Client: A tyrosine on one of the target's helices lies against both a leucine and a phenylalanine of my 94-residue minibinder. The target is an Alkalimonas protein with a lysozyme inhibitor LprI-like N-terminal domain.

Target sequence: MIFSLTLLAVSLHTAAIEELCPWPESGSQQQRYHQQLSCYDRELVKARRSLAQWEQHHTFVLQQHSQRTGRPAAFNSFKSAQETFAQLKEQHCRWQYQLQLPDVQQGAAYYKRCQLQLIKQRTEQLESLAAR

Starting binder: MKIKRIYAYVKKEEDYTVYVFHVEFEDGTKTTLEVLAANDDDDDDDDEEDNVLIFITDEAGVDEELYLELKEKAFELRLELKKNNEFDKEEEFN

Consultant: That is target Y111, beside binder L53 and F55. Binder Y16 and L36 cover the target around Y97, while binder Y67 and K71 meet target D41. Every structure and outcome here is a prediction, not a measurement. Each mutant is compared with the parent, the best binder so far, and only a gain changes the parent.

Client: What is the expected outcome of the binder replacements D50Y, G61Q and D63W?

Consultant: Likely impaired binding. All sit in loops: D50 hydrogen-bonds to target H34, G61 has no lasting partner, and D63 grazes target V45. The mutant has no reliable pose, leaving the cause open.

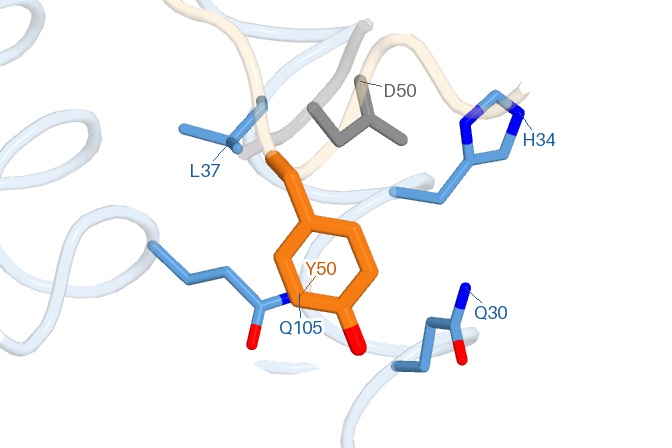
D50Y near target Q30, H34 and Q105, with the old side chain gray, the new orange and target residues blue. These views use one predicted model apiece and draw its polar contacts as dashes; the description keeps to bonds found in a majority of the models.

Client: What happens with E59G and E64D?

Consultant: A large predicted reduction. Loop residue E59 only brushes the target, while E64, on helix 2, rests against target R42. No convincing pose emerges. Aspartate may fall short, or glycine may loosen the loop.

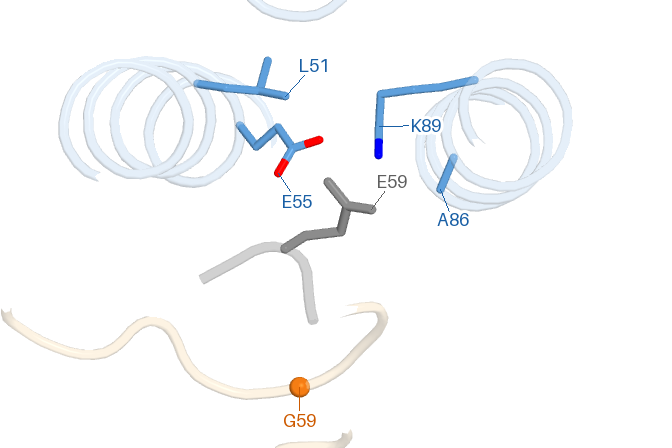
E59G, overlaid on the parent's pose, near target L51, E55 and K89.

Client: Would E59W with Y67Q help or hurt?

Consultant: It's predicted to hurt badly. Glutamine removes the helix 2 ring that covers target D41 and V45 and hydrogen-bonds to D41, while tryptophan adds bulk near target R48. Without a trustworthy pose, I can't separate them.

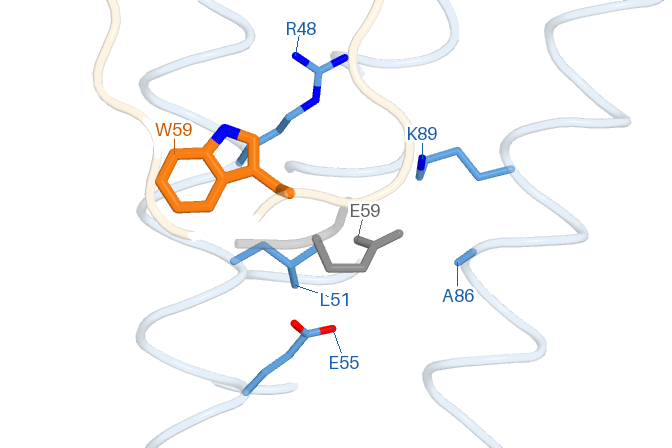
E59W, overlaid on the parent's pose, near target R48, E55 and K89.

Client: Is binding lower or higher after F55Y and E59D?

Consultant: Much higher, as modelled, so this becomes the parent. On strand 4, Y55 keeps the ring against target Y111, and its hydroxyl adds a hydrogen bond to target R94. D59 forms a salt bridge with target R48, which glutamate only skimmed. Binder I56 also settles against R48. Either replacement, or both, could be responsible.

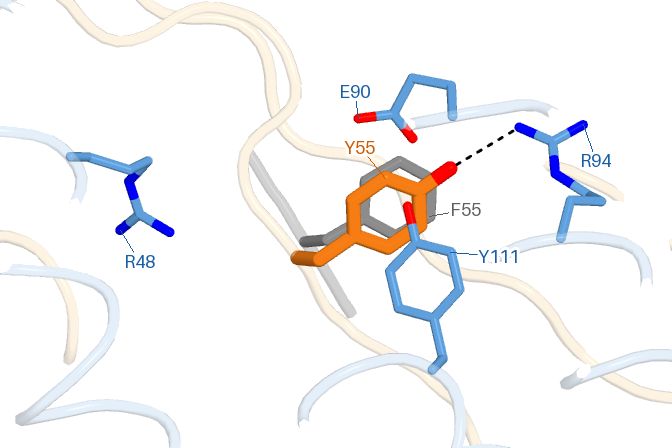
F55Y among target R48, E90, R94 and Y111.

Client: Does the D50E, L53I mutant gain or lose affinity?

Consultant: It's expected to lose heavily, and its placement is uncertain. In the parent, D50 fits against target Y33 and H34, and strand 4's L53 nestles among target Y97, A108, Y111 and K112. Charge and hydrophobicity are preserved, so length or branching may matter.

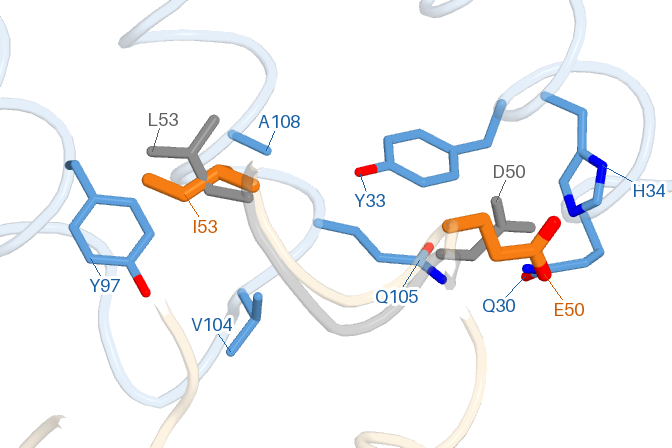
D50E and L53I, overlaid on the parent's pose, near target Y33, H34, Y97 and A108.

Client: What's the forecast for T57V and G61A?

Consultant: Likely improved, and both carry forward. Loop residue T57 grazes target E90; valine also brushes target R94 and Y111. A61 lightly meets target R48, R49 and A52, where glycine had no steady partner. Binder D59 gains a salt bridge to target K89, so perhaps the loop sits better.

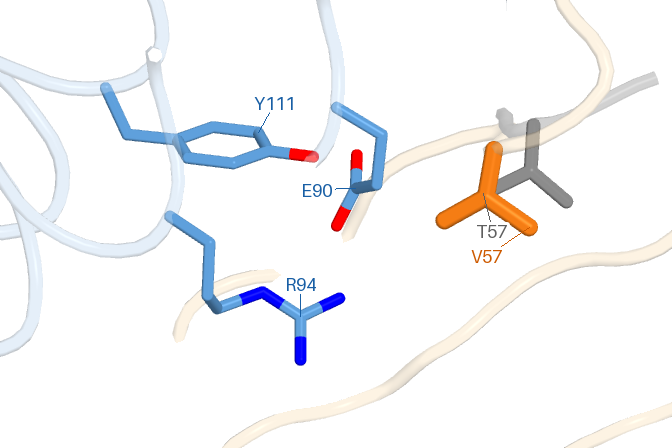
T57V beside target E90, R94 and Y111.

Client: What comes of V18F with A38Y?

Consultant: A steep predicted drop, with no dependable pose. These small strand residues just reach the target, V18 at R94 and A38 at Y97, L101 and V104. There may be no room for rings.

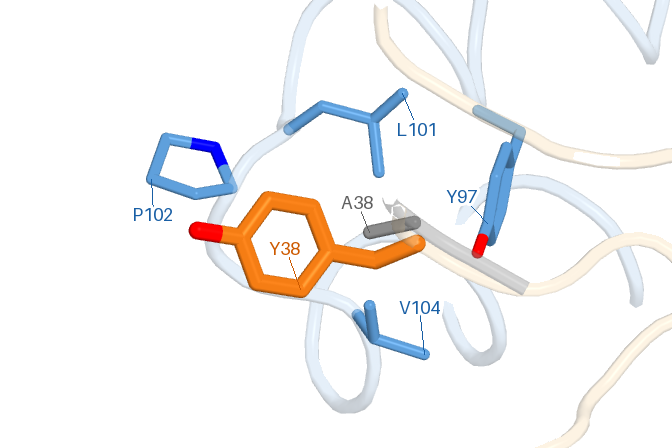
A38Y near target Y97, L101 and V104.

Client: How would Y55F and D59E affect sticking?

Consultant: They're predicted to weaken it greatly. In this parent, Y55 touches target L44, Y111 and Q115, hydrogen-bonding to the last; phenylalanine keeps only Y111. E59 loses aspartate's hold on target R48 and K89. Reversing the earlier pair supports its value without dividing the credit.

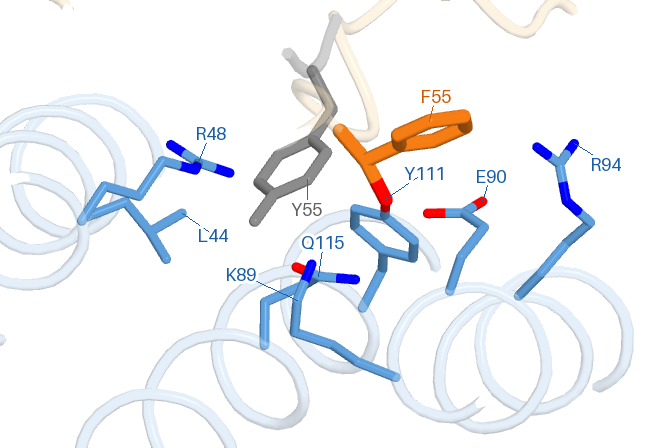
Y55F among target L44, Y111 and Q115.

Client: Does binding rise or fall with L36Q and N51S?

Consultant: It falls sharply in the prediction. Strand 3's L36 lies against target R94 and Y97; polar glutamine keeps only Y97, despite adding a backbone hydrogen bond there. In the loop, serine loses asparagine's hydrogen bond to target Q105, probably for lack of reach.

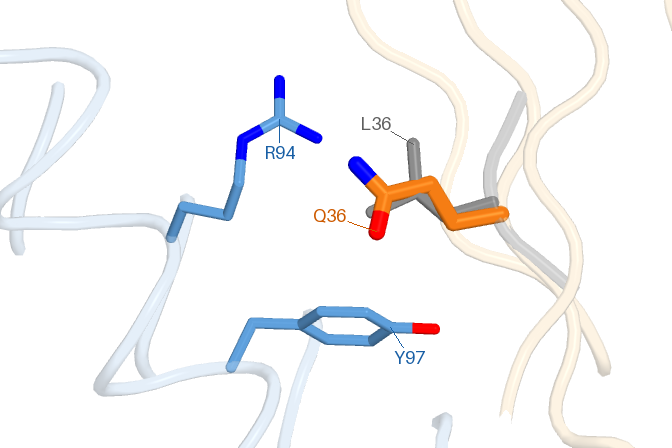
L36Q beside target R94 and Y97.

Client: Is affinity gained or lost with V57I and K71R?

Consultant: Lost, by the computation. I57 retains only valine's light touch on target E90. R71, on helix 2, preserves the salt bridge to target D41 but brings its positive charge near target K112, possibly causing repulsion.

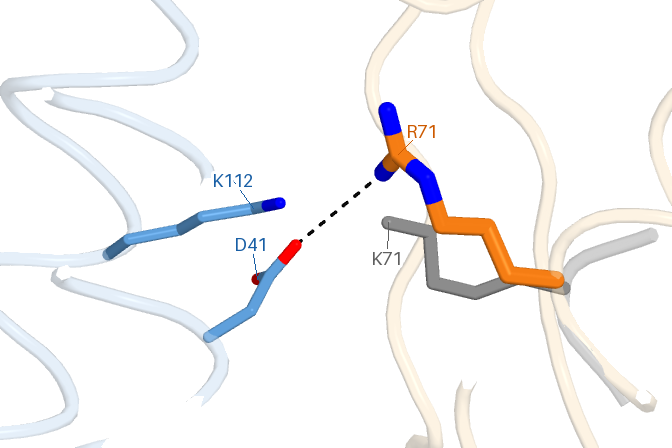
K71R near target D41 and K112.

Client: What should I expect from L36Q, L53F and A61Q?

Consultant: Probably severe impairment, and no pose is credible. Both leucines against target Y97 change, one turning polar and one bulkier, while A61 grows beside target R49. Disturbed hydrophobic packing is a plausible cause.

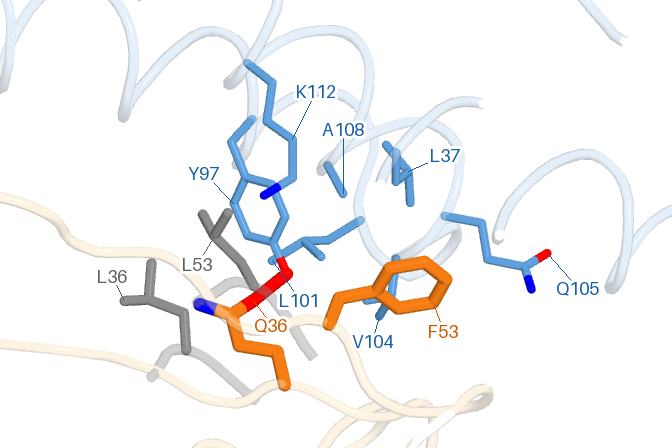
L53F and L36Q near target Y97, A108 and K112.

Client: What's the outcome of L53P, A60I and V62W?

Consultant: A large computed reduction. Proline keeps target Y97 and Y111 but loses A108 and K112. Neighboring binder I54 loses its backbone hydrogen bond to K112, suggesting a distorted strand. The enlarged loop residues 60 and 62 give up even their faint contacts.

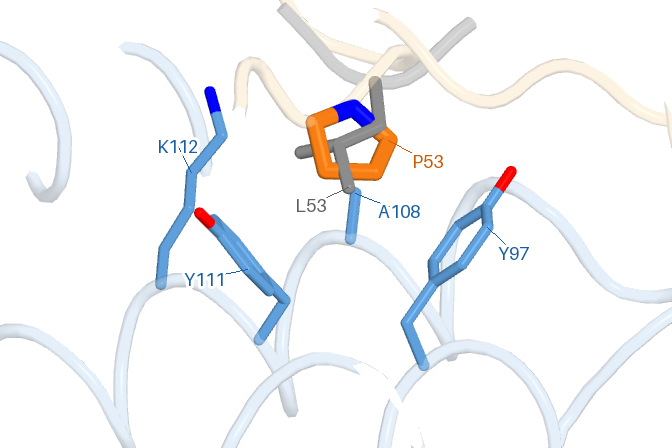
L53P among target Y97, A108, Y111 and K112.

Client: Would D50Y, D63E and Y67E help or hurt?

Consultant: They should hurt considerably. Y50 lies against target Q30 and Y33 but loses the hydrogen bond to target H34. E63 and E67 form salt bridges with target R49 and R48 respectively, yet E67 also approaches the like-charged target D41. New salt bridges don't guarantee a gain.

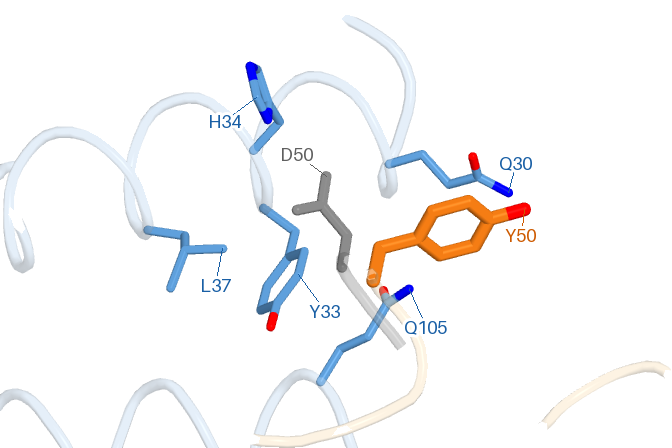
D50Y near target Q30, Y33 and H34.

Client: Is binding lower or higher after I56L, A61V and E64K?

Consultant: Far lower, as predicted. L56 keeps isoleucine's contact with target R48, and V61 now leans on target R49. K64 only skims target R42, where glutamate sat firmly. Reversing the charge beside an arginine is my suspect, though unproven.

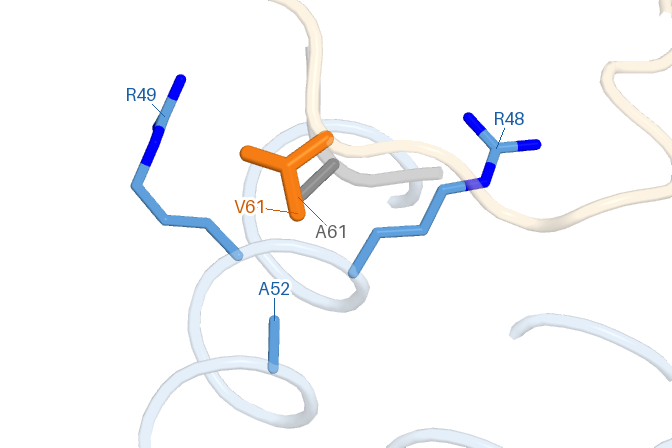
A61V beside target R48, R49 and A52.

Client: Does the E48D, Y67D, K71S mutant gain or lose affinity?

Consultant: It gains predicted affinity and becomes the parent. Binder D48, in a loop, just brushes target Q30. D67 keeps target V45 and trades target D41 for a salt bridge with target R48, while S71 lets go of D41. Binder Y55 and the I56 backbone also gain hydrogen bonds to R48, so that arginine may now be better held.

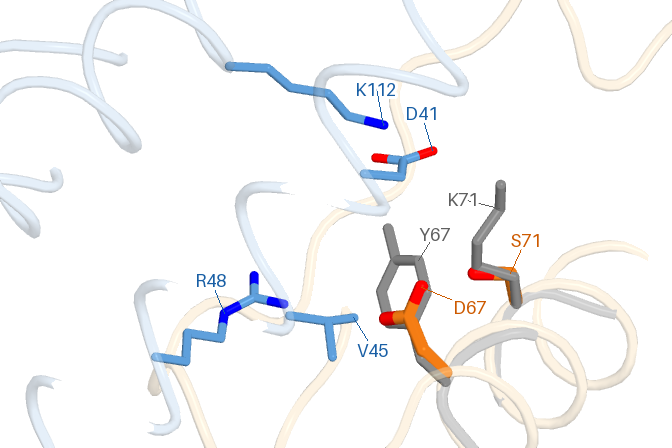
Y67D and K71S near target D41, V45 and R48.

Client: What's expected of Y16I, Y55D and V62L?

Consultant: Likely much weaker binding, with no settled pose. Strand 2's Y16 covers target Y97, Q98 and L101 and hydrogen-bonds to Q98, while Y55 spans target L44, R48, Y111, K112 and Q115. Losing both rings probably outweighs changing the peripheral V62.

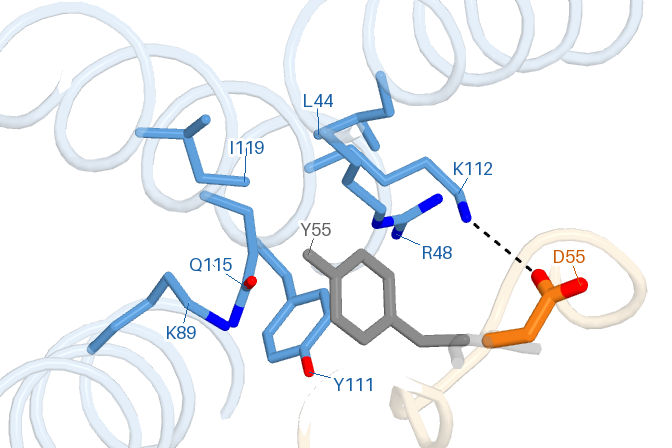
Y55D near target L44, R48, Y111 and Q115.

Client: What results from A37W and D59E?

Consultant: A large modelled reduction, with the placement unresolved. Strand 3's A37 only grazes target Y97, and tryptophan may not fit. D59 bridges target R48 and K89, a geometry the longer glutamate may miss.

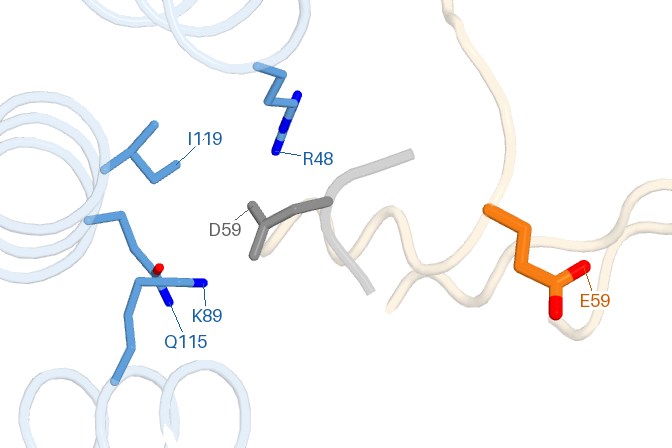
D59E, overlaid on the parent's pose, near target R48 and K89.

Client: Would D50Y, Y55D and D67F help or hurt?

Consultant: They're predicted to hurt greatly. Y50 keeps a hydrogen bond to target H34 but leaves target Y33. D55 pairs with target R48 and holds target Y111, but loses L44, K112 and Q115 and nears the target's negative E90. F67 swaps its R48 salt bridge for contact with target D41.

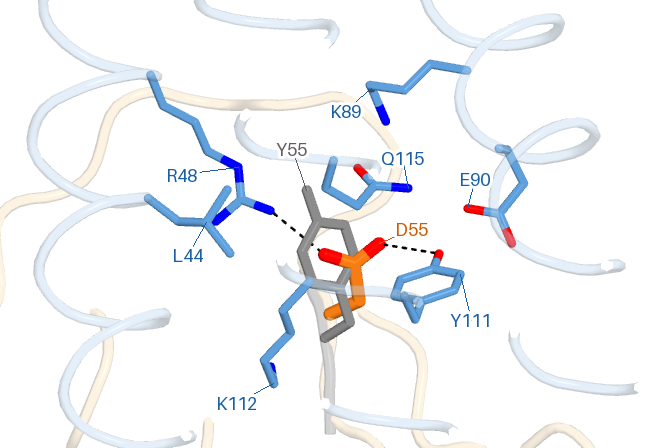
Y55D among target R48, E90 and Y111.

Client: Which design comes out best?

Consultant: The one carrying E48D, F55Y, T57V, E59D, G61A, Y67D and K71S. Its predicted binding far exceeds the start's, with a confidently modelled interface: MKIKRIYAYVKKEEDYTVYVFHVEFEDGTKTTLEVLAANDDDDDDDDDEDNVLIYIVDDAAVDEELDLELSEKAFELRLELKKNNEFDKEEEFN

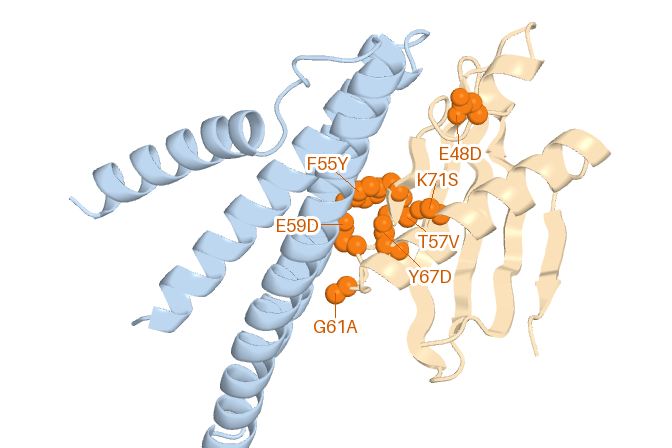
The final complex, target pale blue and binder pale orange, with side chains that differ from the start as orange spheres.

Client: So what does this target want?

Consultant: The predictions favor surrounding target R48 with short acids at binder 59 and 67, the I56 backbone, and a tyrosine at 55 that also covers target Y111. They favor leucines at binder 36 and 53 and tyrosine at 16 around target Y97, with small residues at 57 and 61. Binder D50, N51, E34 and E64 remain matched to target H34, Q105, R94 and R42 respectively.

They disfavor rings at binder 18, 37, 38 and 50, proline in strand 4, lysine at 64, aspartate at 55 and glutamate at 59. Because the replacements always come in groups, each single preference remains an inference.